Engineer: The target is aldoketomutase, from the Terrabacteria group: MSFKMIHENYNVSDLDKSIKFYNDALDLHEVRRKTTDDFIIAYLSNDSSDFELELTWLKEHPQAYDLGECEFHLAFKADDYKAAHKKHEEMGCICFENPEMGIYFIEDPDGYWLEILP
The starting antibody Fv, VH then VL, is: VH: QVQLQESGPELVKPGASVKISCKASGYISVNNGISWVKQSNGKSLEWIGIIKLADGETNYNQKFKGKATLTVDQASSTAYMQLNSLTSEDSAVYYCVRGHVKSSVNIYWGQGTTLTVSS VL: DIVLTQSPSSIYASLGERVTLTCKASQDISDNLNWFQQKPGKSPKTLIYRASILRDGVPSRFSGGGSGQDYSLTISSLEFEDIGIYYCLQLSNMRMTFGGGTRLEIK

In silico complex, binder last:
Amino acid sequence: MSFKMIHENYNVSDLDKSIKFYNDALDLHEVRRKTTDDFIIAYLSNDSSDFELELTWLKEHPQAYDLGECEFHLAFKADDYKAAHKKHEEMGCICFENPEMGIYFIEDPDGYWLEILP
Amino acid sequence: QVQLQESGPELVKPGASVKISCKASGYISVNNGISWVKQSNGKSLEWIGIIKLADGETNYNQKFKGKATLTVDQASSTAYMQLNSLTSEDSAVYYCVRGHVKSSVNIYWGQGTTLTVSS
Amino acid sequence: DIVLTQSPSSIYASLGERVTLTCKASQDISDNLNWFQQKPGKSPKTLIYRASILRDGVPSRFSGGGSGQDYSLTISSLEFEDIGIYYCLQLSNMRMTFGGGTRLEIK
Repeated sequence: MSFKMIHENYNVSDLDKSIKFYNDALDLHEVRRKTTDDFIIAYLSNDSSDFELELTWLKEHPQAYDLGECEFHLAFKADDYKAAHKKHEEMGCICFENPEMGIYFIEDPDGYWLEILP
Repeated sequence: QVQLQESGPELVKPGASVKISCKASGYISVNNGISWVKQSNGKSLEWIGIIKLADGETNYNQKFKGKATLTVDQASSTAYMQLNSLTSEDSAVYYCVRGHVKSSVNIYWGQGTTLTVSS
Repeated sequence: DIVLTQSPSSIYASLGERVTLTCKASQDISDNLNWFQQKPGKSPKTLIYRASILRDGVPSRFSGGGSGQDYSLTISSLEFEDIGIYYCLQLSNMRMTFGGGTRLEIK
């Protein structure tokens, strides 16, 4: 018996802004969507993985989310780490750097941390 | 491409009010804020206060409470600082400064707005 | 409030010299320190963030160091264009503070 990691979900306050961020910063694009009167779930991915990032927008929660201590992150491996860093620095989305470990973090519109490593 | 564009120079009379704008372009997260900084005589820097672009939360230097009021238009990503009851001591260059409110990253400076209060 | 104390207040140095300025914080700020430069009549320009990371486009002769409460900015070989005032800055808990500045002049 085995288990496969298939997605991570982030609740977001502005779905279009978040989709644009993940497209611009991480080359993720929407692969499918579920729409109801009460919520929208956009599923983002790219060609390098079956794993999906879910972005959930709730009609009844239009305000920003409290992420608590925010002691979690989703990691991405960059095929060109130096170019990625330059891109993210120019974009203005870097929120933390650890040069000794060779990693840095970017922050999405709602404050979710994304780790970038080589 | 992060940019901050401040409104142009102001010449105003003592006792009047003025409202200076700072339009932020580029990527903005929930943790990005605009600080306002006063520079007198090309030397001293004084922090006036900060406002978050996403929700309008503020924090003021106590010295400037009552003098300065910070607001934001979230739709246009534009921060405003209103200065009241102007005197010649308010004549200075005022900078808007973008930054992450928790981690001192993404510090970008506007071009400055010169305010002259002429008696 | 986090107080940043810069020294020296002024430096007079020759072209090509190594120049070091310091910034001391009143408490541990965990490398959350920026350095910025202001040339006469110009707006400030960020040089270094997170104590040691150069902003893209800043000449490699600039470097930052230190940790905890004690930080430094070094110019390895002074150039004429480096004339100006240098400040340290931190922003945390919705409050910004900065040092008094170090004026750099060339002999």
Where does it sit?

Analyst: On an acid-rich patch of the target, with greasy spots between the charges. All the structures and outcomes we discuss are computed; no experiment has tested them. Residues are numbered sequentially along each chain.

In VH, CDR-H1 does much of the work. Tyr27 packs on the target's Phe21, Met91, Cys93, Asp108 and Pro109, and Ser29 and Asn31 hydrogen-bond to Glu107. In CDR-H3, Asn106 bonds to the backbone of Gly92 and Ile94, and Val105 packs on Cys95. VL covers Glu89 and Glu97 with Tyr49, Arg50, Ile53 and Arg55, while Asp56 pairs with Lys86. This starting design is the first incumbent.

Engineer: Begin in CDR-H3 of VH, with lysine in place of Tyr108. How does that mutant fare?

Analyst: Its predicted binding is unchanged, so the incumbent stays. Tyr108 uses its side chain to hydrogen-bond to the backbone of Glu89, and Lys108 makes no lasting contact with the target. That bond is probably worth little.

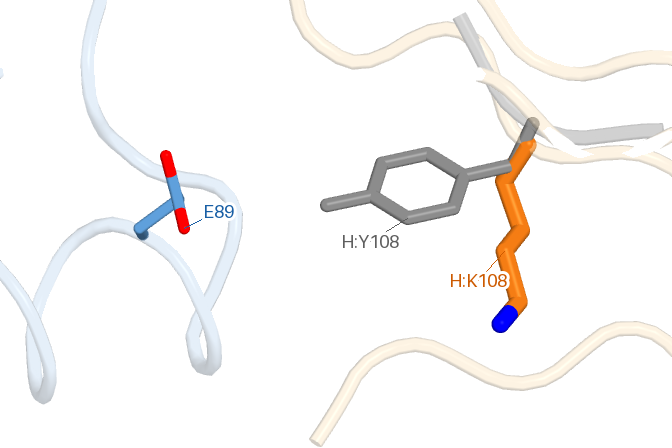
Lysine in place of VH Tyr108, near target Glu89, with the old side chain gray, the new one orange and the target's residues blue. Each close-up shows one of several predicted models, with close polar atoms joined by dashes; the discussion ignores those that don't recur across predictions.

Engineer: Next, CDR-H1 of VH: tryptophan in place of Ser29.

Analyst: This edit is predicted to be very harmful, and the incumbent stays. Ser29 is small, hydrogen-bonds to Glu107 and rests against Pro109. The model of the mutant is too uncertain to show what Trp29 touches. A likely reason is that tryptophan is far bulkier than serine and lacks its hydroxyl.

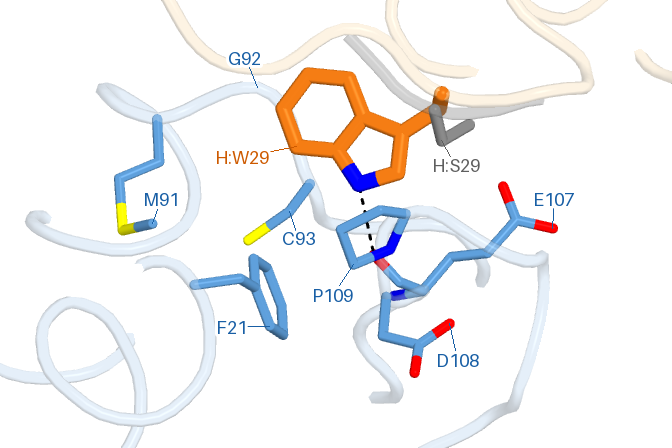
Tryptophan in place of VH Ser29, with target Phe21, Met91, Gly92, Cys93, Glu107, Asp108 and Pro109.

Engineer: Now three edits together: in CDR-H3 of VH, aspartate in place of Arg98 and leucine in place of Asn106; in the VL framework, histidine in place of Tyr49.

Analyst: The triple mutant is inferior by the score, and the incumbent stays. Before the change, Arg98 and Asn106 reach the backbone of Gly92, Asn106 also reaches that of Ile94, and Tyr49 bonds to Glu89 and Glu97. The new contacts can't be read with confidence. Asp98 brings a negative charge to an acidic site and Leu106 cannot hydrogen-bond through its side chain, so either may contribute, but the edits can't be separated.

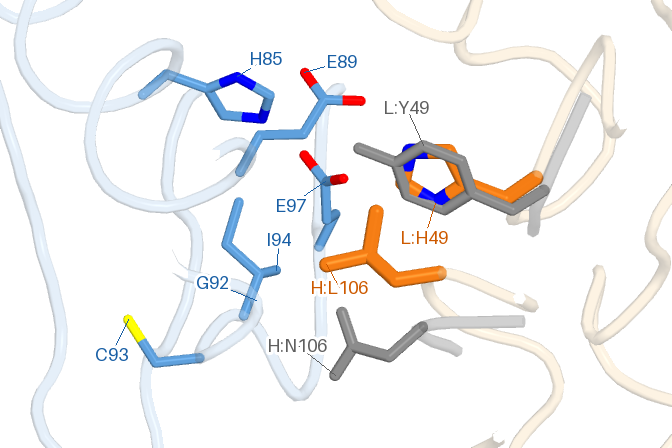
Leucine in place of VH Asn106 and histidine in place of VL Tyr49, with target His85, Glu89, Gly92, Cys93, Ile94 and Glu97.

Engineer: What about valine in place of Tyr27 in CDR-H1 of VH, along with isoleucine in place of Tyr49 in VL?

Analyst: Predicted affinity neither rises nor falls, and the incumbent stays. Val27 still packs on Phe21, Met91 and Cys93, and gains a backbone-to-backbone bond with Met91, but it gives up the tyrosine's bonds to the backbone of Glu107 and Asp108. Ile49 keeps only marginal contact with Glu97, and the bond from VH Tyr108 to Glu89 disappears too. Perhaps the surviving greasy packing at position 27 makes up for some of these losses.

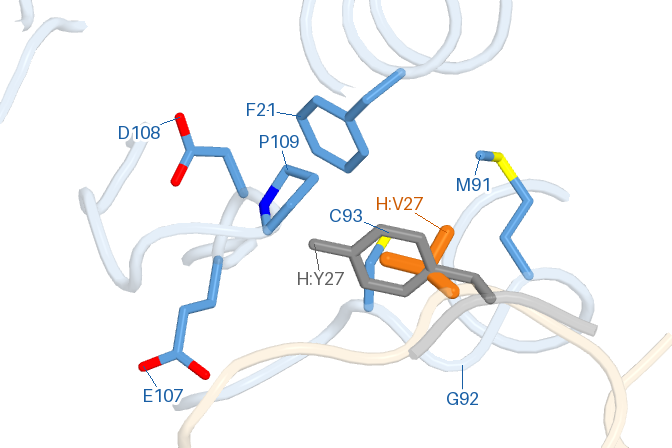
Valine in place of VH Tyr27, with target Phe21, Met91, Gly92, Cys93, Glu107, Asp108 and Pro109.

Engineer: CDR-L3 of VL is untested. Try phenylalanine in place of Leu91 and leucine in place of Met96.

Analyst: The pair is predicted to be harmless, with no gain either, so the incumbent stays. Neither position has a steady contact with the target before or after, which fits the flat result.

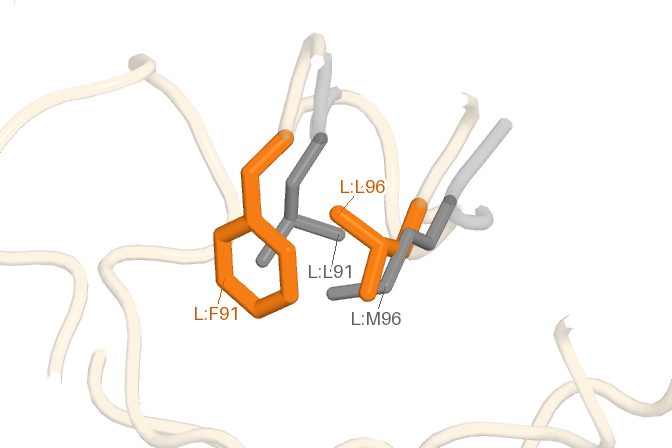
Phenylalanine in place of VL Leu91 and leucine in place of VL Met96, with no target residue close enough to be drawn.

Engineer: Back to CDR-H3 of VH: alanine in place of Arg98 and arginine in place of His100.

Analyst: This mutant is expected to be a weaker binder, and the incumbent stays. Arg98 bonds to the backbone of Gly92 and His100 to Glu107; the mutant's own contacts are not modelled reliably. Ala98 cannot make the side-chain bond that Arg98 makes, which may matter. Arg100 should suit an acidic neighbour by charge, so charge alone does not explain the loss.

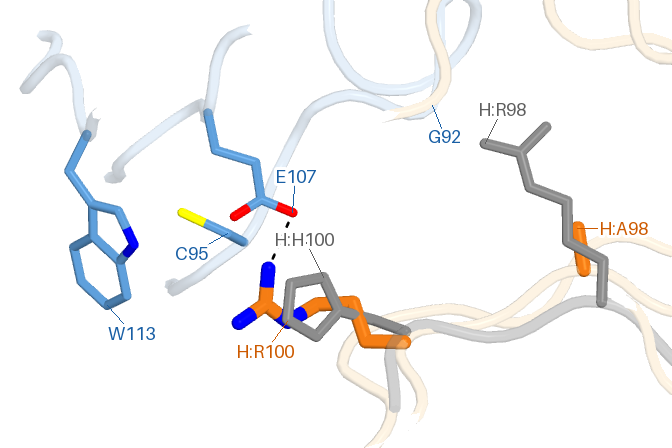
Arginine in place of VH His100 and alanine in place of VH Arg98, with target Gly92, Cys95, Glu107 and Trp113.

Engineer: Three more together: in VH, serine in place of Asn32 in CDR-H1 and isoleucine in place of Tyr108 in CDR-H3; in CDR-L2 of VL, glycine in place of Asp56.

Analyst: Predicted binding is improved, and all three edits carry forward in a new incumbent. Asp56 forms a salt bridge with Lys86 but also sits close to Glu89 and Glu90, which share its negative charge. Gly56 gives up the salt bridge and makes a backbone bond to Glu89. Position 32 touches nothing steadily in either form, Ile108 loses the bond to Glu89, and Arg98 loses its bond to Gly92. Relief of charge repulsion at position 56 is a plausible reason, though the edits were not tested apart.

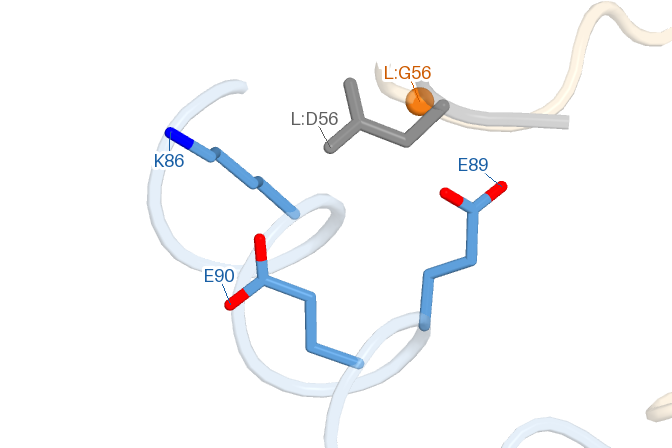
Glycine in place of VL Asp56, with target Lys86, Glu89 and Glu90.

Engineer: On that incumbent, consider phenylalanine in place of Ile28 in CDR-H1 of VH and valine in place of Ile53 in CDR-L2 of VL.

Analyst: The double mutant is superior by the score, so both edits join the incumbent. Residue 28 bonds to Lys17 through its own backbone, and that bond is the same with either side chain. Val53 still packs on Glu97 but leaves Pro99, while VL Arg50 now packs on Glu97 as well. These small shifts don't clearly explain the gain, or say which edit brings it.

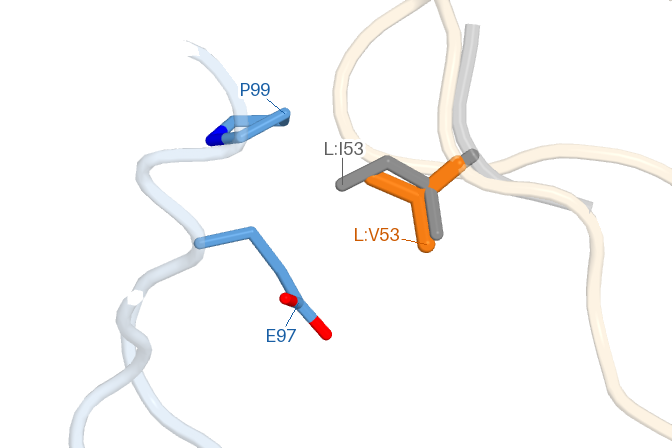
Valine in place of VL Ile53, with target Glu97 and Pro99.

Engineer: CDR-H2 of VH next: phenylalanine in place of Leu53 and asparagine in place of Asp55.

Analyst: Predicted affinity decreases, and the incumbent stays. Neither position has a steady contact with the target, before or after, so the contacts offer no reason.

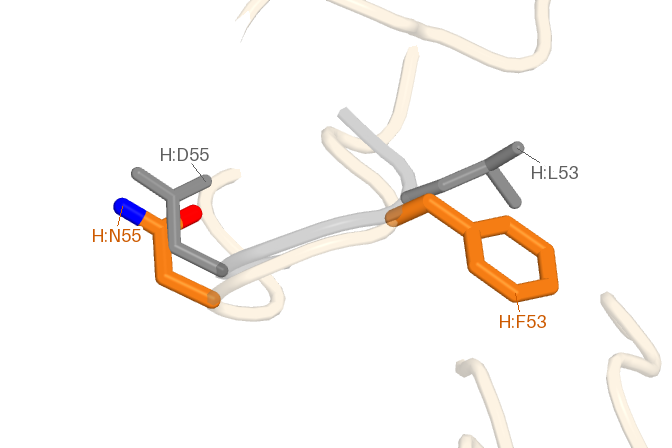
Phenylalanine in place of VH Leu53 and asparagine in place of VH Asp55, with no target residue close enough to be drawn.

Engineer: Then tyrosine in place of Val30 in CDR-H1 of VH, paired with lysine in place of Arg55 in CDR-L2 of VL.

Analyst: The pair is predicted to be harmful, and the incumbent stays. Tyr30 actually gains a contact: it packs on Ala64 as well as Asp110 and keeps the backbone bond with Pro109. Lys55, however, has only a glancing contact with Glu89, where Arg55 packs firmly. Lysine keeps the positive charge, so the lost packing may be part of the cost, but Tyr30 can't be cleared.

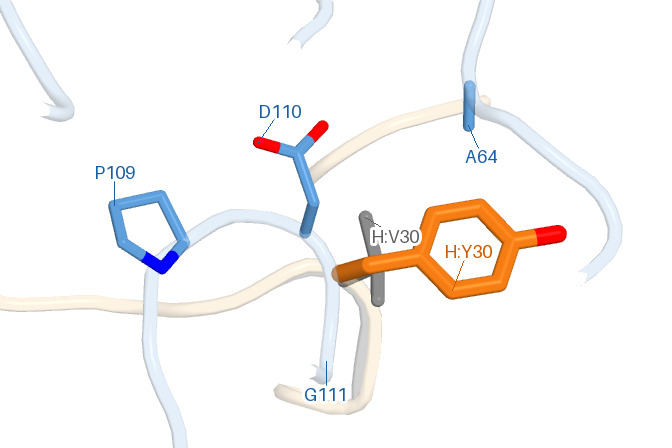
Tyrosine in place of VH Val30, with target Ala64, Pro109, Asp110 and Gly111.

Engineer: Two edits in VH: proline in place of Ser29 in CDR-H1 and threonine in place of Val105 in CDR-H3.

Analyst: This mutant is expected to be a much weaker binder, and the incumbent stays. Ser29 bonds to Glu107 and Val105 packs on Cys95; the new arrangement is too poorly defined to interpret. Proline has no hydroxyl to replace serine's, which may contribute, but threonine's share is unknown.

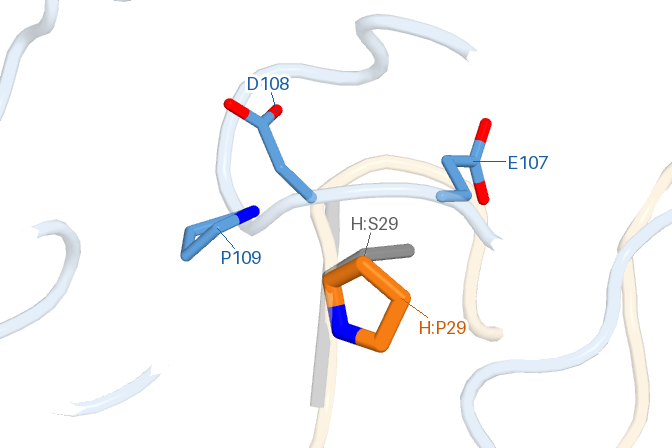
Proline in place of VH Ser29, with target Glu107, Asp108 and Pro109.

Engineer: A single edit in CDR-L3 of VL: threonine in place of Arg95.

Analyst: Predicted binding is unchanged, and the incumbent stays. Neither Arg95 nor Thr95 holds a steady contact with the target, so a neutral result is unsurprising.

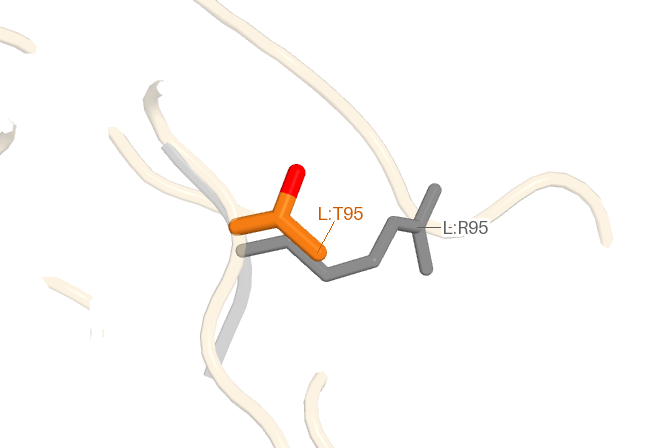
Threonine in place of VL Arg95, with no target residue close enough to be drawn.

Engineer: Now isoleucine in place of Phe28 and phenylalanine in place of Leu53, both in VH, with aspartate in place of Gly56 in VL. Two of these restore starting residues.

Analyst: Together they sharply lower predicted affinity, and the incumbent stays. Asp56 regains the salt bridge with Lys86 and keeps the backbone bond to Glu89, yet its negative charge is again close to Glu89 and Glu90. That repulsion may outweigh the salt bridge. Residue 28 keeps its backbone bond to Lys17, and Phe53 touches nothing steadily, so their shares stay open.

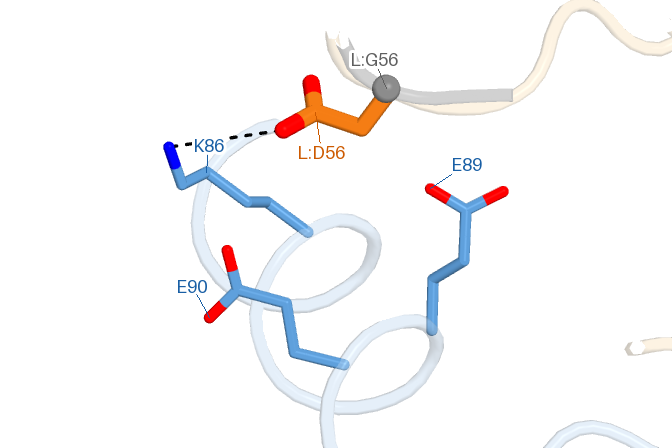
Aspartate in place of VL Gly56, with target Lys86, Glu89 and Glu90.

Engineer: Return to Tyr27 in CDR-H1 of VH, with phenylalanine in its place, plus asparagine in place of Ser52 in CDR-L2 of VL.

Analyst: By the score this mutant is level with the incumbent, which stays. Phe27 loses the bonds to the backbone of Glu107 and Asp108, but still packs on Phe21, Cys93, Asp108 and Pro109, exchanging Met91 for Gly92. Ser29 adds packing on Glu107, while VL Tyr49 loses its packing on Glu89. Asn52 gives up only a marginal touch on Pro99. As with Val27, greasy packing seems to matter more here than the hydroxyl.

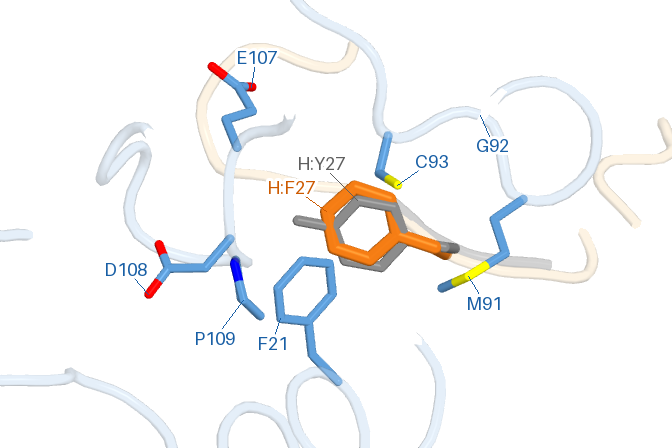
Phenylalanine in place of VH Tyr27, with target Phe21, Met91, Gly92, Cys93, Glu107, Asp108 and Pro109.

Engineer: Three edits in CDR-L2 of VL: lysine in place of Arg50, leucine in place of Val53 and glutamine in place of Arg55.

Analyst: The trio is predicted to be severely harmful, and the incumbent stays. Lys50 loses Phe96 and has little left on Glu97. Leu53 still packs on Glu97, whereas Gln55 hardly meets Glu89. Glutamine also lacks arginine's positive charge, a plausible handicap beside a glutamate, but the blame can't be divided.

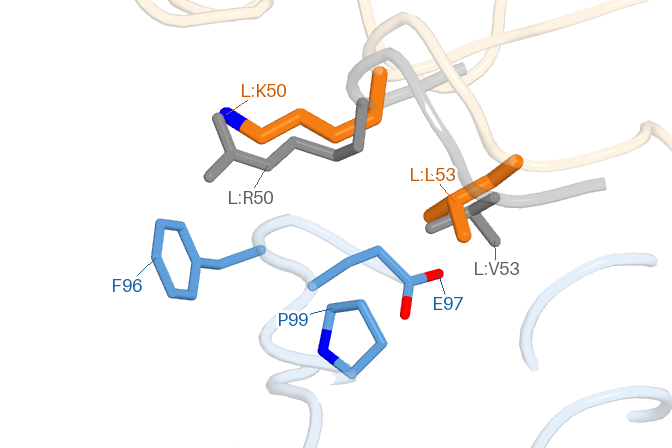
Leucine in place of VL Val53 and lysine in place of VL Arg50, with target Phe96, Glu97 and Pro99.

Engineer: And alanine in place of Arg50 in VL, on its own?

Analyst: This mutant is expected to be a stronger binder and becomes the incumbent. Here the credit belongs to one edit. Ala50 gives up Phe96 but still packs on Glu97. Losing a contact doesn't explain a gain; all we can say is that this spot appears not to need a long, charged side chain.

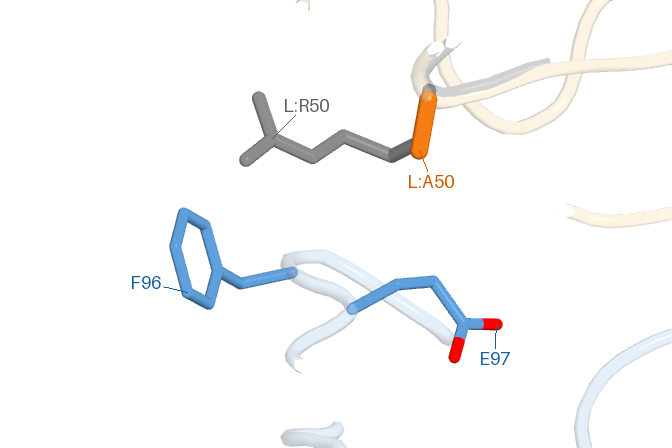
Alanine in place of VL Arg50, with target Phe96 and Glu97.

Engineer: Which design is best overall, and how far has it come?

Analyst: This last incumbent, predicted to be a far stronger binder than the start. It carries Phe28, Ser32 and Ile108 in VH, and Ala50, Val53 and Gly56 in VL. The best design, VH then VL, is: VH: QVQLQESGPELVKPGASVKISCKASGYFSVNSGISWVKQSNGKSLEWIGIIKLADGETNYNQKFKGKATLTVDQASSTAYMQLNSLTSEDSAVYYCVRGHVKSSVNIIWGQGTTLTVSS VL: DIVLTQSPSSIYASLGERVTLTCKASQDISDNLNWFQQKPGKSPKTLIYAASVLRGGVPSRFSGGGSGQDYSLTISSLEFEDIGIYYCLQLSNMRMTFGGGTRLEIK

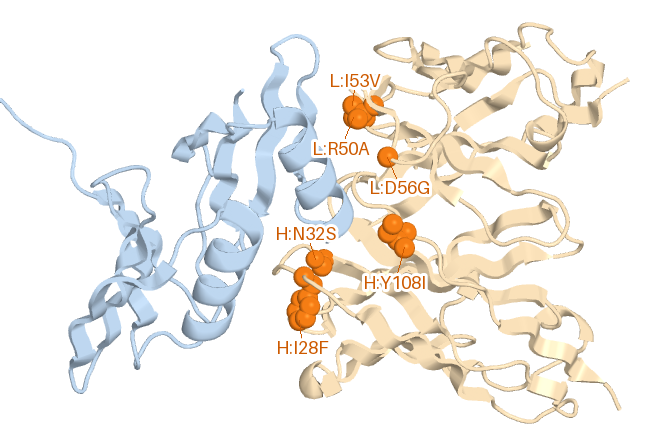
The whole final complex, with the target pale blue, the binder pale orange and the side chains that differ from the start shown as orange spheres.

Engineer: What does this target want from a binder?

Analyst: The predictions favor a VH that keeps its CDR-H1 grip. Position 27 wants a greasy side chain against Phe21 and Cys93; tyrosine, phenylalanine and valine all serve. Position 29 wants a small, polar serine by Glu107: tryptophan alone is very harmful, and proline fails in company. Asn31, never varied, also bonds to Glu107. Phenylalanine at 28 is favored, though only in combinations.

In CDR-H3, keeping Asn106, Val105 and His100 is the cautious choice, since each was changed only within a losing group. Arg98 is less clear: its replacements lost in company, yet the best design shows no steady contact there. Position 108 is tolerant.

In VL, the safest reading is alanine at 50, the one gain isolated to a single edit. Arginine at 55 looks worth keeping against Glu89, and valine at 53 against Glu97, both with the doubt of shared trials. At 56, glycine looks better than aspartate, so avoid adding negative charge near Glu89 and Glu90.

Finally, don't assume that positions away from the target are free. The CDR-L3 edits are neutral, but the CDR-H2 pair is predicted to be harmful without touching the target at all.